The target is an antibiotic biosynthesis monooxygenase from an Acidimicrobiaceae bacterium: MLIVAGTINVDPADVPLLRAAAALMMAATHQEPGNIEYVFSVSVADPGNVQIFEIWESADDLEKHFTLPHMATFQSTLKELTITGRALHRYEVASSEPM

The starting binder is a nanobody: EVQLLESGGGLVQAGDSLRLSCAASGRTSSINSMGWFRQAPGKEREFVAAISLSYGNPYYADSVKGRFTISRDNAKNTVYLQMNSLKPEDTAIYYCAASEEDPYLFYWLEGEYKYWGQGTQVTVSS

The site is mostly helical, running from the target's Asp60 to Lys79, with contributions from nearby strands and a loop. The binder's CDR2 loop meets target Glu63, while CDR3 covers a hydrophobic patch (target Ile8, Met71, Phe74, Leu78 and Ile83) and reaches target Lys79 and Arg86. Numbering is sequential along each chain and follows no antibody scheme.

All structures and binding changes here are computed predictions, not measurements. Each mutant is made from the running best, initially the starting binder, and its substitutions are kept only if it takes that place.

## Phe106His and Tyr107Met

What happens when neighbors in CDR3 change together, as Phe106His and Tyr107Met?

Result: Predicted affinity falls sharply. Phe106 lies against target Ile8, Leu78, Ile83 and Arg86, and Tyr107 hydrogen-bonds to target Lys79. The mutant cannot be placed reliably. Histidine may be too polar for the patch, but either substitution could be responsible.

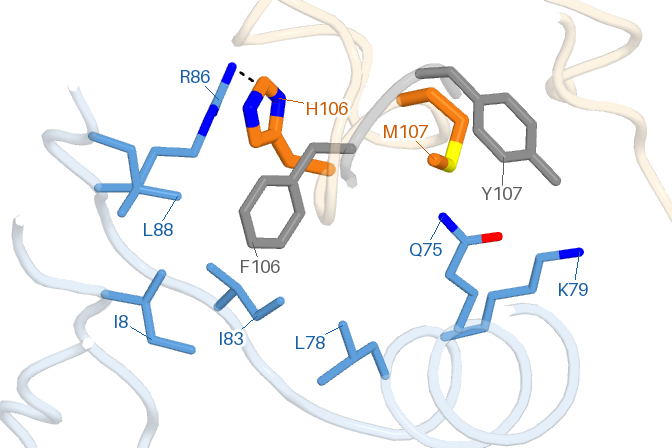
Phe106His and Tyr107Met near target Ile8, Leu78 and Lys79, with old side chains gray, new ones orange and target residues blue. In every panel, a dashed line is a polar contact in that particular model; some don't hold up in repeat predictions, and the text doesn't count them.

## Tyr107Leu

How does Tyr107Leu fare, with Phe106 left in place?

Result: This mutant scores far below the running best. Leucine has neither the ring nor the hydroxyl of the tyrosine that bonds to target Lys79. With no dependable model of the complex, which loss matters more is unclear.

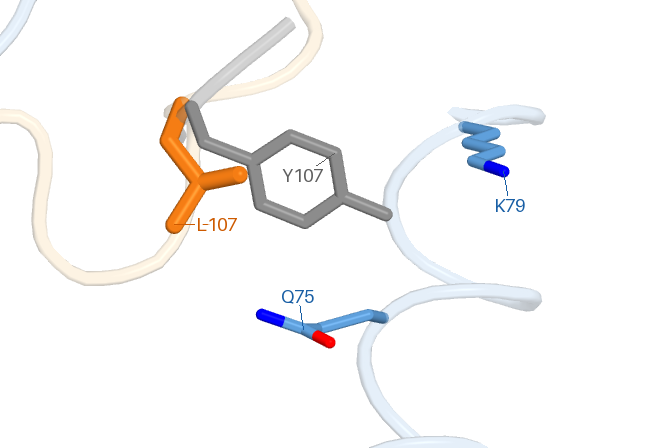
Tyr107Leu beside target Gln75 and Lys79.

## Tyr55Ser and Phe106Glu

What follows from pairing Tyr55Ser in CDR2 with Phe106Glu in CDR3?

Result: Predicted affinity is much lower, and the binding arrangement is uncertain. One ring is removed from beside target Glu63, the other from the hydrophobic patch. Burying a charge in that patch is probably costly, though the pair's effects cannot be separated.

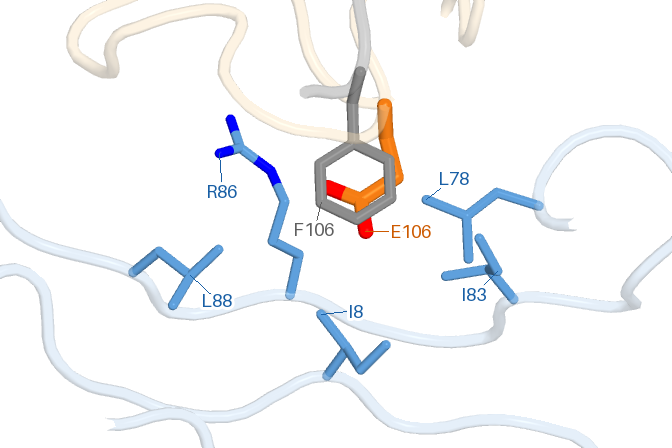
Phe106Glu among target Ile8, Leu78, Ile83 and Arg86.

## Trp108Tyr

What does Trp108Tyr, a move to a smaller aromatic in CDR3, do?

Result: Predicted affinity is about unchanged, and Trp108 stays. Tryptophan touches target Gln75, Leu78 and Lys79, and tyrosine keeps all but Leu78. That contact from this position therefore seems to add little.

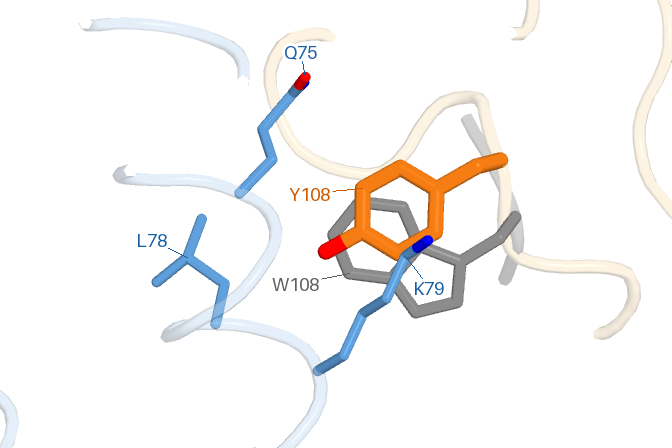
Trp108Tyr against target Gln75, Leu78 and Lys79.

## Leu105Pro

How does the design respond to Leu105Pro in CDR3?

Result: It is predicted to bind far more weakly. Leucine nestles against target Met71, Phe74 and Leu78, whereas the mutant has no trustworthy placement. Proline is shorter and restricts the backbone, so it may disturb both packing and loop shape.

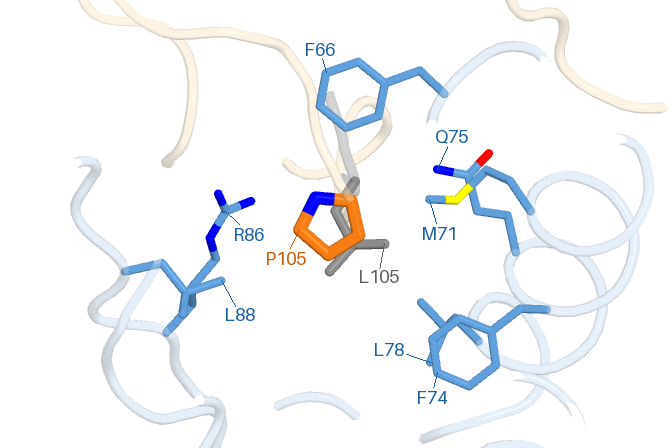
Leu105Pro near target Met71, Phe74 and Leu78.

## Tyr107Trp

What comes of enlarging a CDR3 ring with Tyr107Trp?

Result: Predicted affinity is lower. Tryptophan rests on target Gln75 but lacks tyrosine's hydrogen bond to target Lys79. The setback is milder than with leucine, suggesting that an aromatic ring preserves part of what tyrosine supplies.

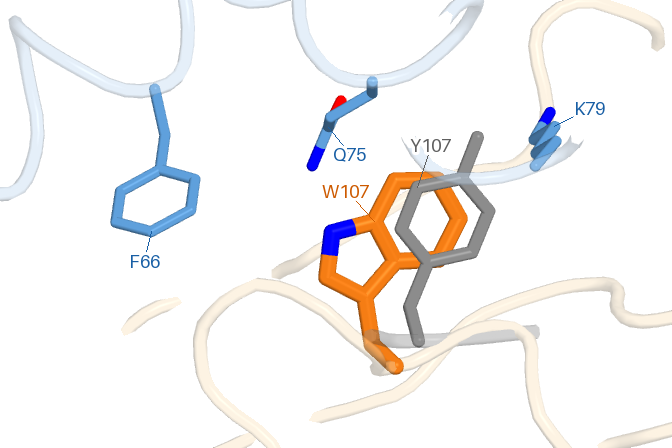
Tyr107Trp with target Phe66, Gln75 and Lys79.

## Leu105Asn

Where does Leu105Asn, a polar side chain of similar size, leave the design?

Result: It scores far below the running best, and its new contacts cannot be assigned reliably. Asparagine lacks proline's backbone restriction, so the likeliest shared cause is lost hydrophobic contact with target Met71, Phe74 and Leu78.

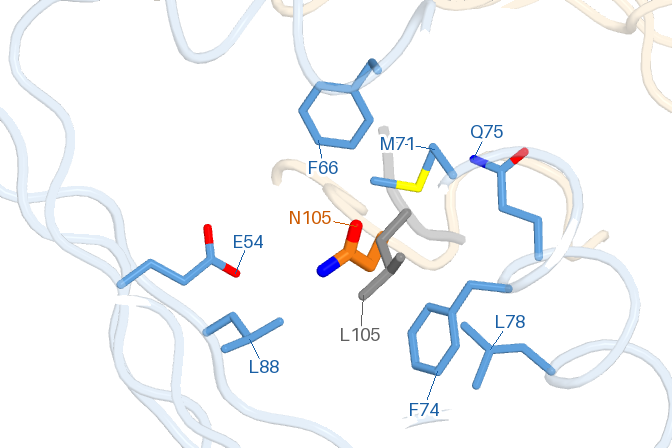
Leu105Asn near target Met71, Phe74 and Leu78.

## Glu112Tyr

Further along CDR3, what is the effect of Glu112Tyr?

Result: Predicted affinity falls. Tyrosine still touches target Arg86 but cannot form glutamate's salt bridge with it, and binder Trp108 leaves target Gln75. Gains elsewhere, including a backbone hydrogen bond from binder Gly111 to Arg86, do not compensate. The charge pairing appears to matter.

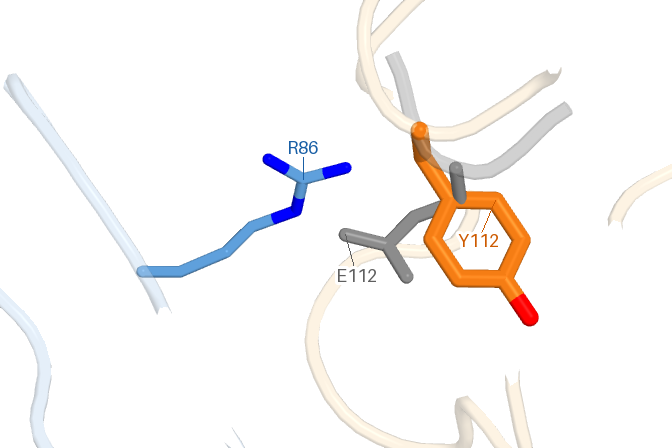
Glu112Tyr beside target Arg86.

## Asp102Ser

What about removing a different CDR3 acid, through Asp102Ser?

Result: Predicted affinity rises, and this mutant becomes the running best. Aspartate has no stable contact with the target, while serine hydrogen-bonds to target Glu63. A neutral donor probably also relieves repulsion between the acids. Elsewhere, binder Asn57 gains packing against target Thr67, and binder Tyr107 against target Lys79.

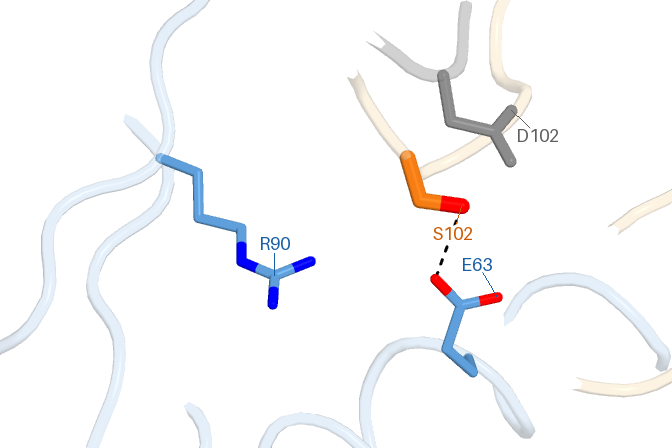
Asp102Ser near target Glu63 and Arg90.

## Ser52Arg

With Ser102 in place, how does Ser52Arg in CDR2 compare?

Result: It is predicted to bind more tightly and is carried forward. Serine only grazes target Glu63, whereas the long, positive arginine forms a salt bridge with it and lies against target Phe66. Binder Asn57 shifts from target Thr67 to a hydrogen bond with the Phe66 backbone. These gains apparently outweigh a lost backbone hydrogen bond between binder Tyr104 and target Gln75.

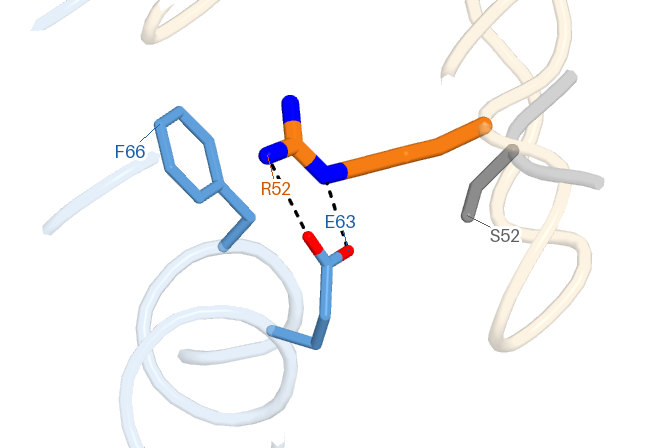
Ser52Arg with target Glu63 and Phe66.

## Tyr55Gly and Trp108Phe

What do Tyr55Gly in CDR2 and Trp108Phe in CDR3 do together?

Result: Predicted affinity falls steeply. In the running best, Tyr55 hydrogen-bonds to target Asp60 and stretches across Glu63, Lys64 and Thr67; glycine holds none of them. Phe108 keeps target Leu78 and Lys79, trading Gln75 for Ile83. The earlier tolerance at 108 points toward glycine as the cause, without proving it.

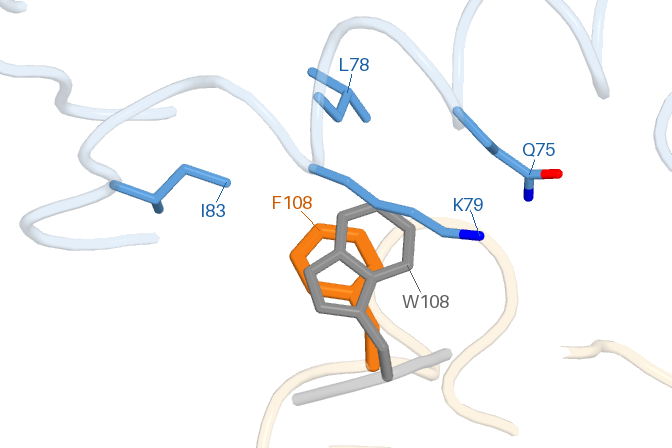
Trp108Phe against target Gln75, Leu78, Lys79 and Ile83.

## Ser54Glu

Which way does Ser54Glu in CDR2 move the prediction?

Result: The mutant is predicted to bind much more weakly. Serine touches target Glu63, but glutamate finds no lasting partner, and neighboring Tyr55 loses its packing against target Asp60, Lys64 and Thr67. Repulsion from this acidic stretch of helix plausibly displaces the loop.

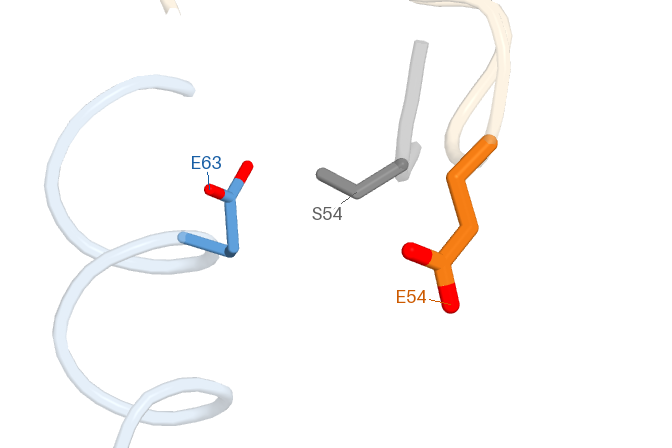
Ser54Glu near target Glu63.

## Tyr107Phe

What happens when Tyr107Phe removes just a hydroxyl from CDR3?

Result: The mutant scores below the running best. The ring still meets target Gln75 and Lys79, but the hydrogen bond to Lys79 is gone. Taken with leucine and tryptophan, this suggests that ring and hydroxyl both contribute.

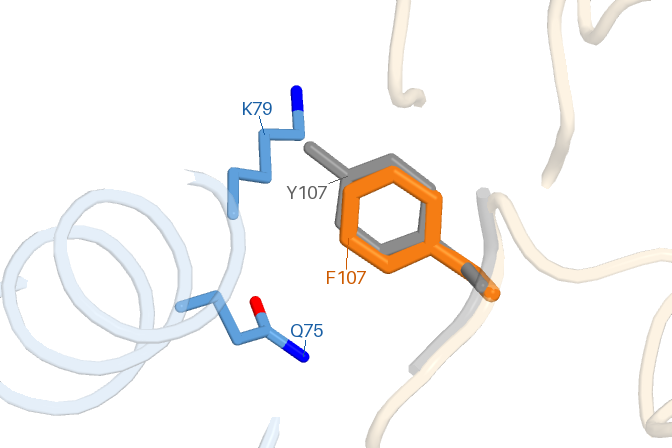
Tyr107Phe beside target Gln75 and Lys79.

## Ser54Arg and Asn57Val

How does CDR2 respond to Ser54Arg combined with Asn57Val?

Result: Predicted affinity is higher, and both substitutions join the running best. Arg54 keeps serine's contact with target Glu63 and adds a salt bridge to target Asp60. Val57 gives up the hydrogen bond to the target's Phe66 backbone and rests on its Thr67. Charge matching would explain both this outcome and that of Ser54Glu, but neither substitution is tested alone.

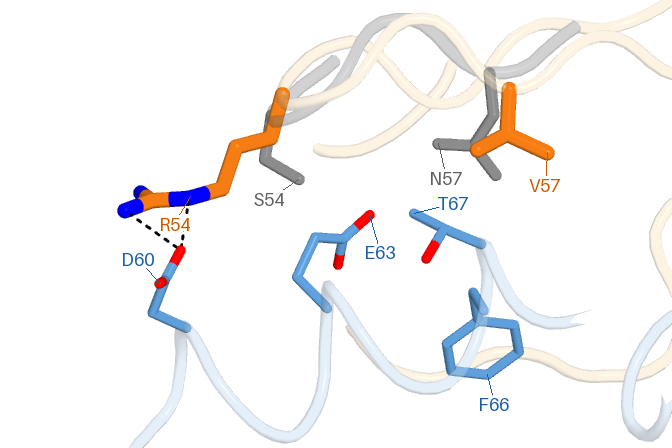
Ser54Arg and Asn57Val with target Asp60, Glu63, Phe66 and Thr67.

## Tyr55Gly

With arginines now at 52 and 54, what does Tyr55Gly do by itself?

Result: Predicted affinity is far lower. Tyrosine's hydrogen bond to target Asp60 and its broad contact along the helix shrink to a glancing touch on target Glu63. Binder Arg54 also loses packing against Asp60. This substitution alone suffices for a large loss, perhaps partly because glycine loosens the loop.

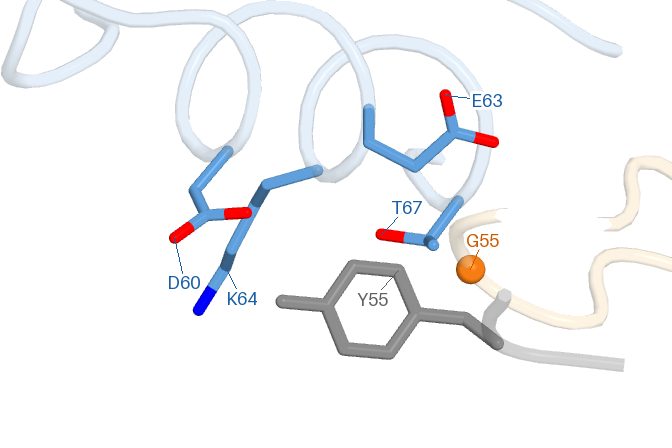
Tyr55Gly near target Asp60, Glu63, Lys64 and Thr67.

## Arg52Phe and Tyr55Phe

What if CDR2 takes both Arg52Phe and Tyr55Phe?

Result: The pair scores far below the running best. Phe52 retains contact with target Phe66 but forfeits the salt bridge to Glu63. Phe55 touches only target Glu63, with no hydrogen bond to Asp60, and binder Arg54 loses packing against both acids. Nonpolar rings seem poor replacements here, though each one's share is unknown.

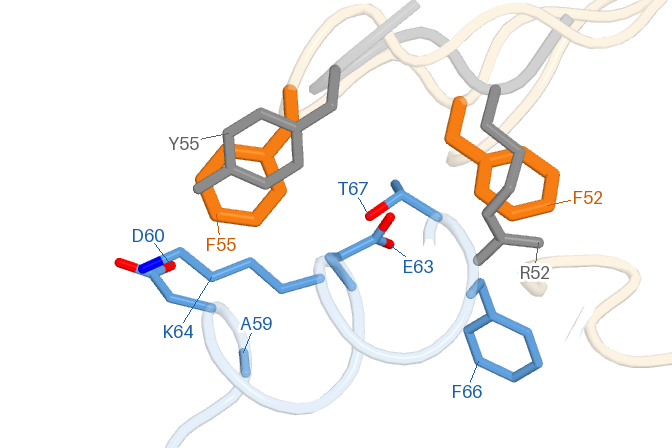
Arg52Phe and Tyr55Phe near target Asp60, Glu63 and Phe66.

## Asn32Gln and Phe106Leu

How do Asn32Gln in CDR1 and Phe106Leu in CDR3 fare as a pair?

Result: The mutant is predicted to bind more weakly. The longer glutamine loses asparagine's hydrogen bond to target Glu63. Leu106 keeps target Leu78, Ile83 and Arg86 but no longer reaches Ile8, and binder Leu109 leaves Arg86. Either substitution could account for the decline.

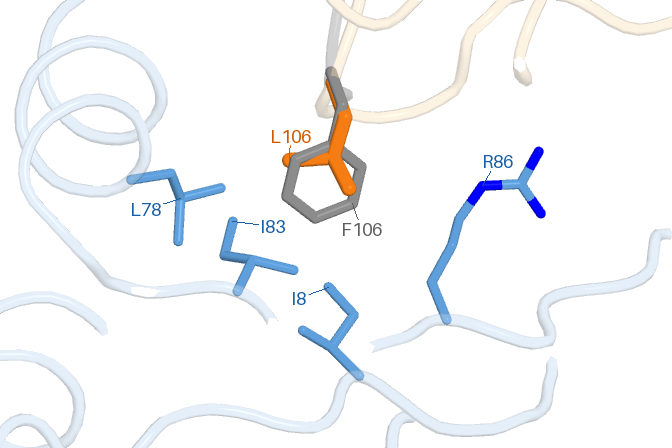
Phe106Leu among target Ile8, Leu78, Ile83 and Arg86.

## Arg52Asn

What does Arg52Asn, a neutral but polar choice in CDR2, bring?

Result: Predicted affinity falls a long way. Asparagine keeps neither the salt bridge to target Glu63 nor the contact with target Phe66, and binder Arg54 loses packing against target Asp60. Like serine and phenylalanine, it lacks the combination of reach and positive charge that seems to suit this position.

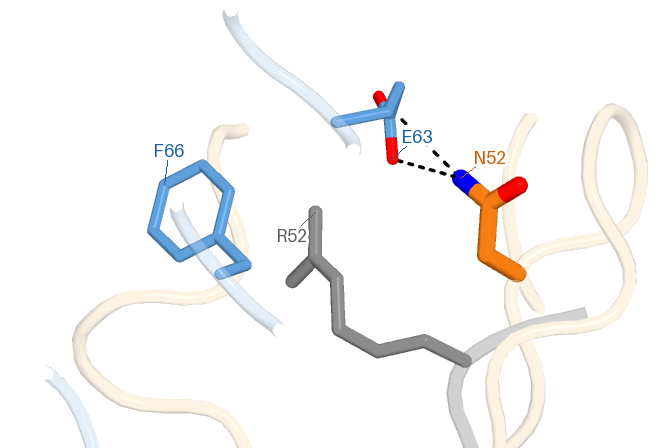
Arg52Asn near target Glu63 and Phe66.

## What the predictions favor

The overall best carries Ser52Arg, Ser54Arg, Asn57Val and Asp102Ser, and is predicted to bind far more tightly than the start: EVQLLESGGGLVQAGDSLRLSCAASGRTSSINSMGWFRQAPGKEREFVAAIRLRYGVPYYADSVKGRFTISRDNAKNTVYLQMNSLKPEDTAIYYCAASEESPYLFYWLEGEYKYWGQGTQVTVSS

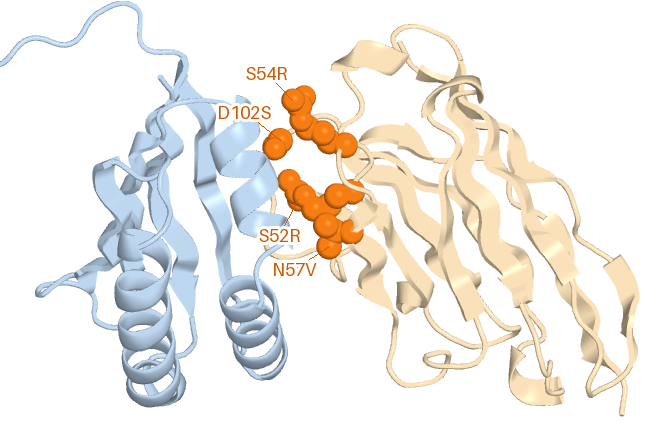
The final complex, with the target pale blue, the binder pale orange and the substituted side chains as orange spheres.

Facing the target's acidic Asp60 and Glu63, the predictions favor positive charges and hydrogen-bond donors: arginine at binder position 52, tyrosine at 55 and serine at 102, with Asn32 also bonding there. Binder Arg54 and Val57 are supported as a pair.

On the hydrophobic patch, they favor keeping the binder's nonpolar Leu105 and probably Phe106, which is only ever changed alongside another residue. At the rim, they prefer glutamate at 112, opposite target Arg86, and tyrosine at 107, although its hydrogen bond to target Lys79 is absent from the final model. Position 108 accepts tryptophan or tyrosine.

The predictions argue against acids at 54 or 102, stripping the ring from 55 or 107, removing the charge at 52 or 112, and placing proline or polar side chains on the hydrophobic patch.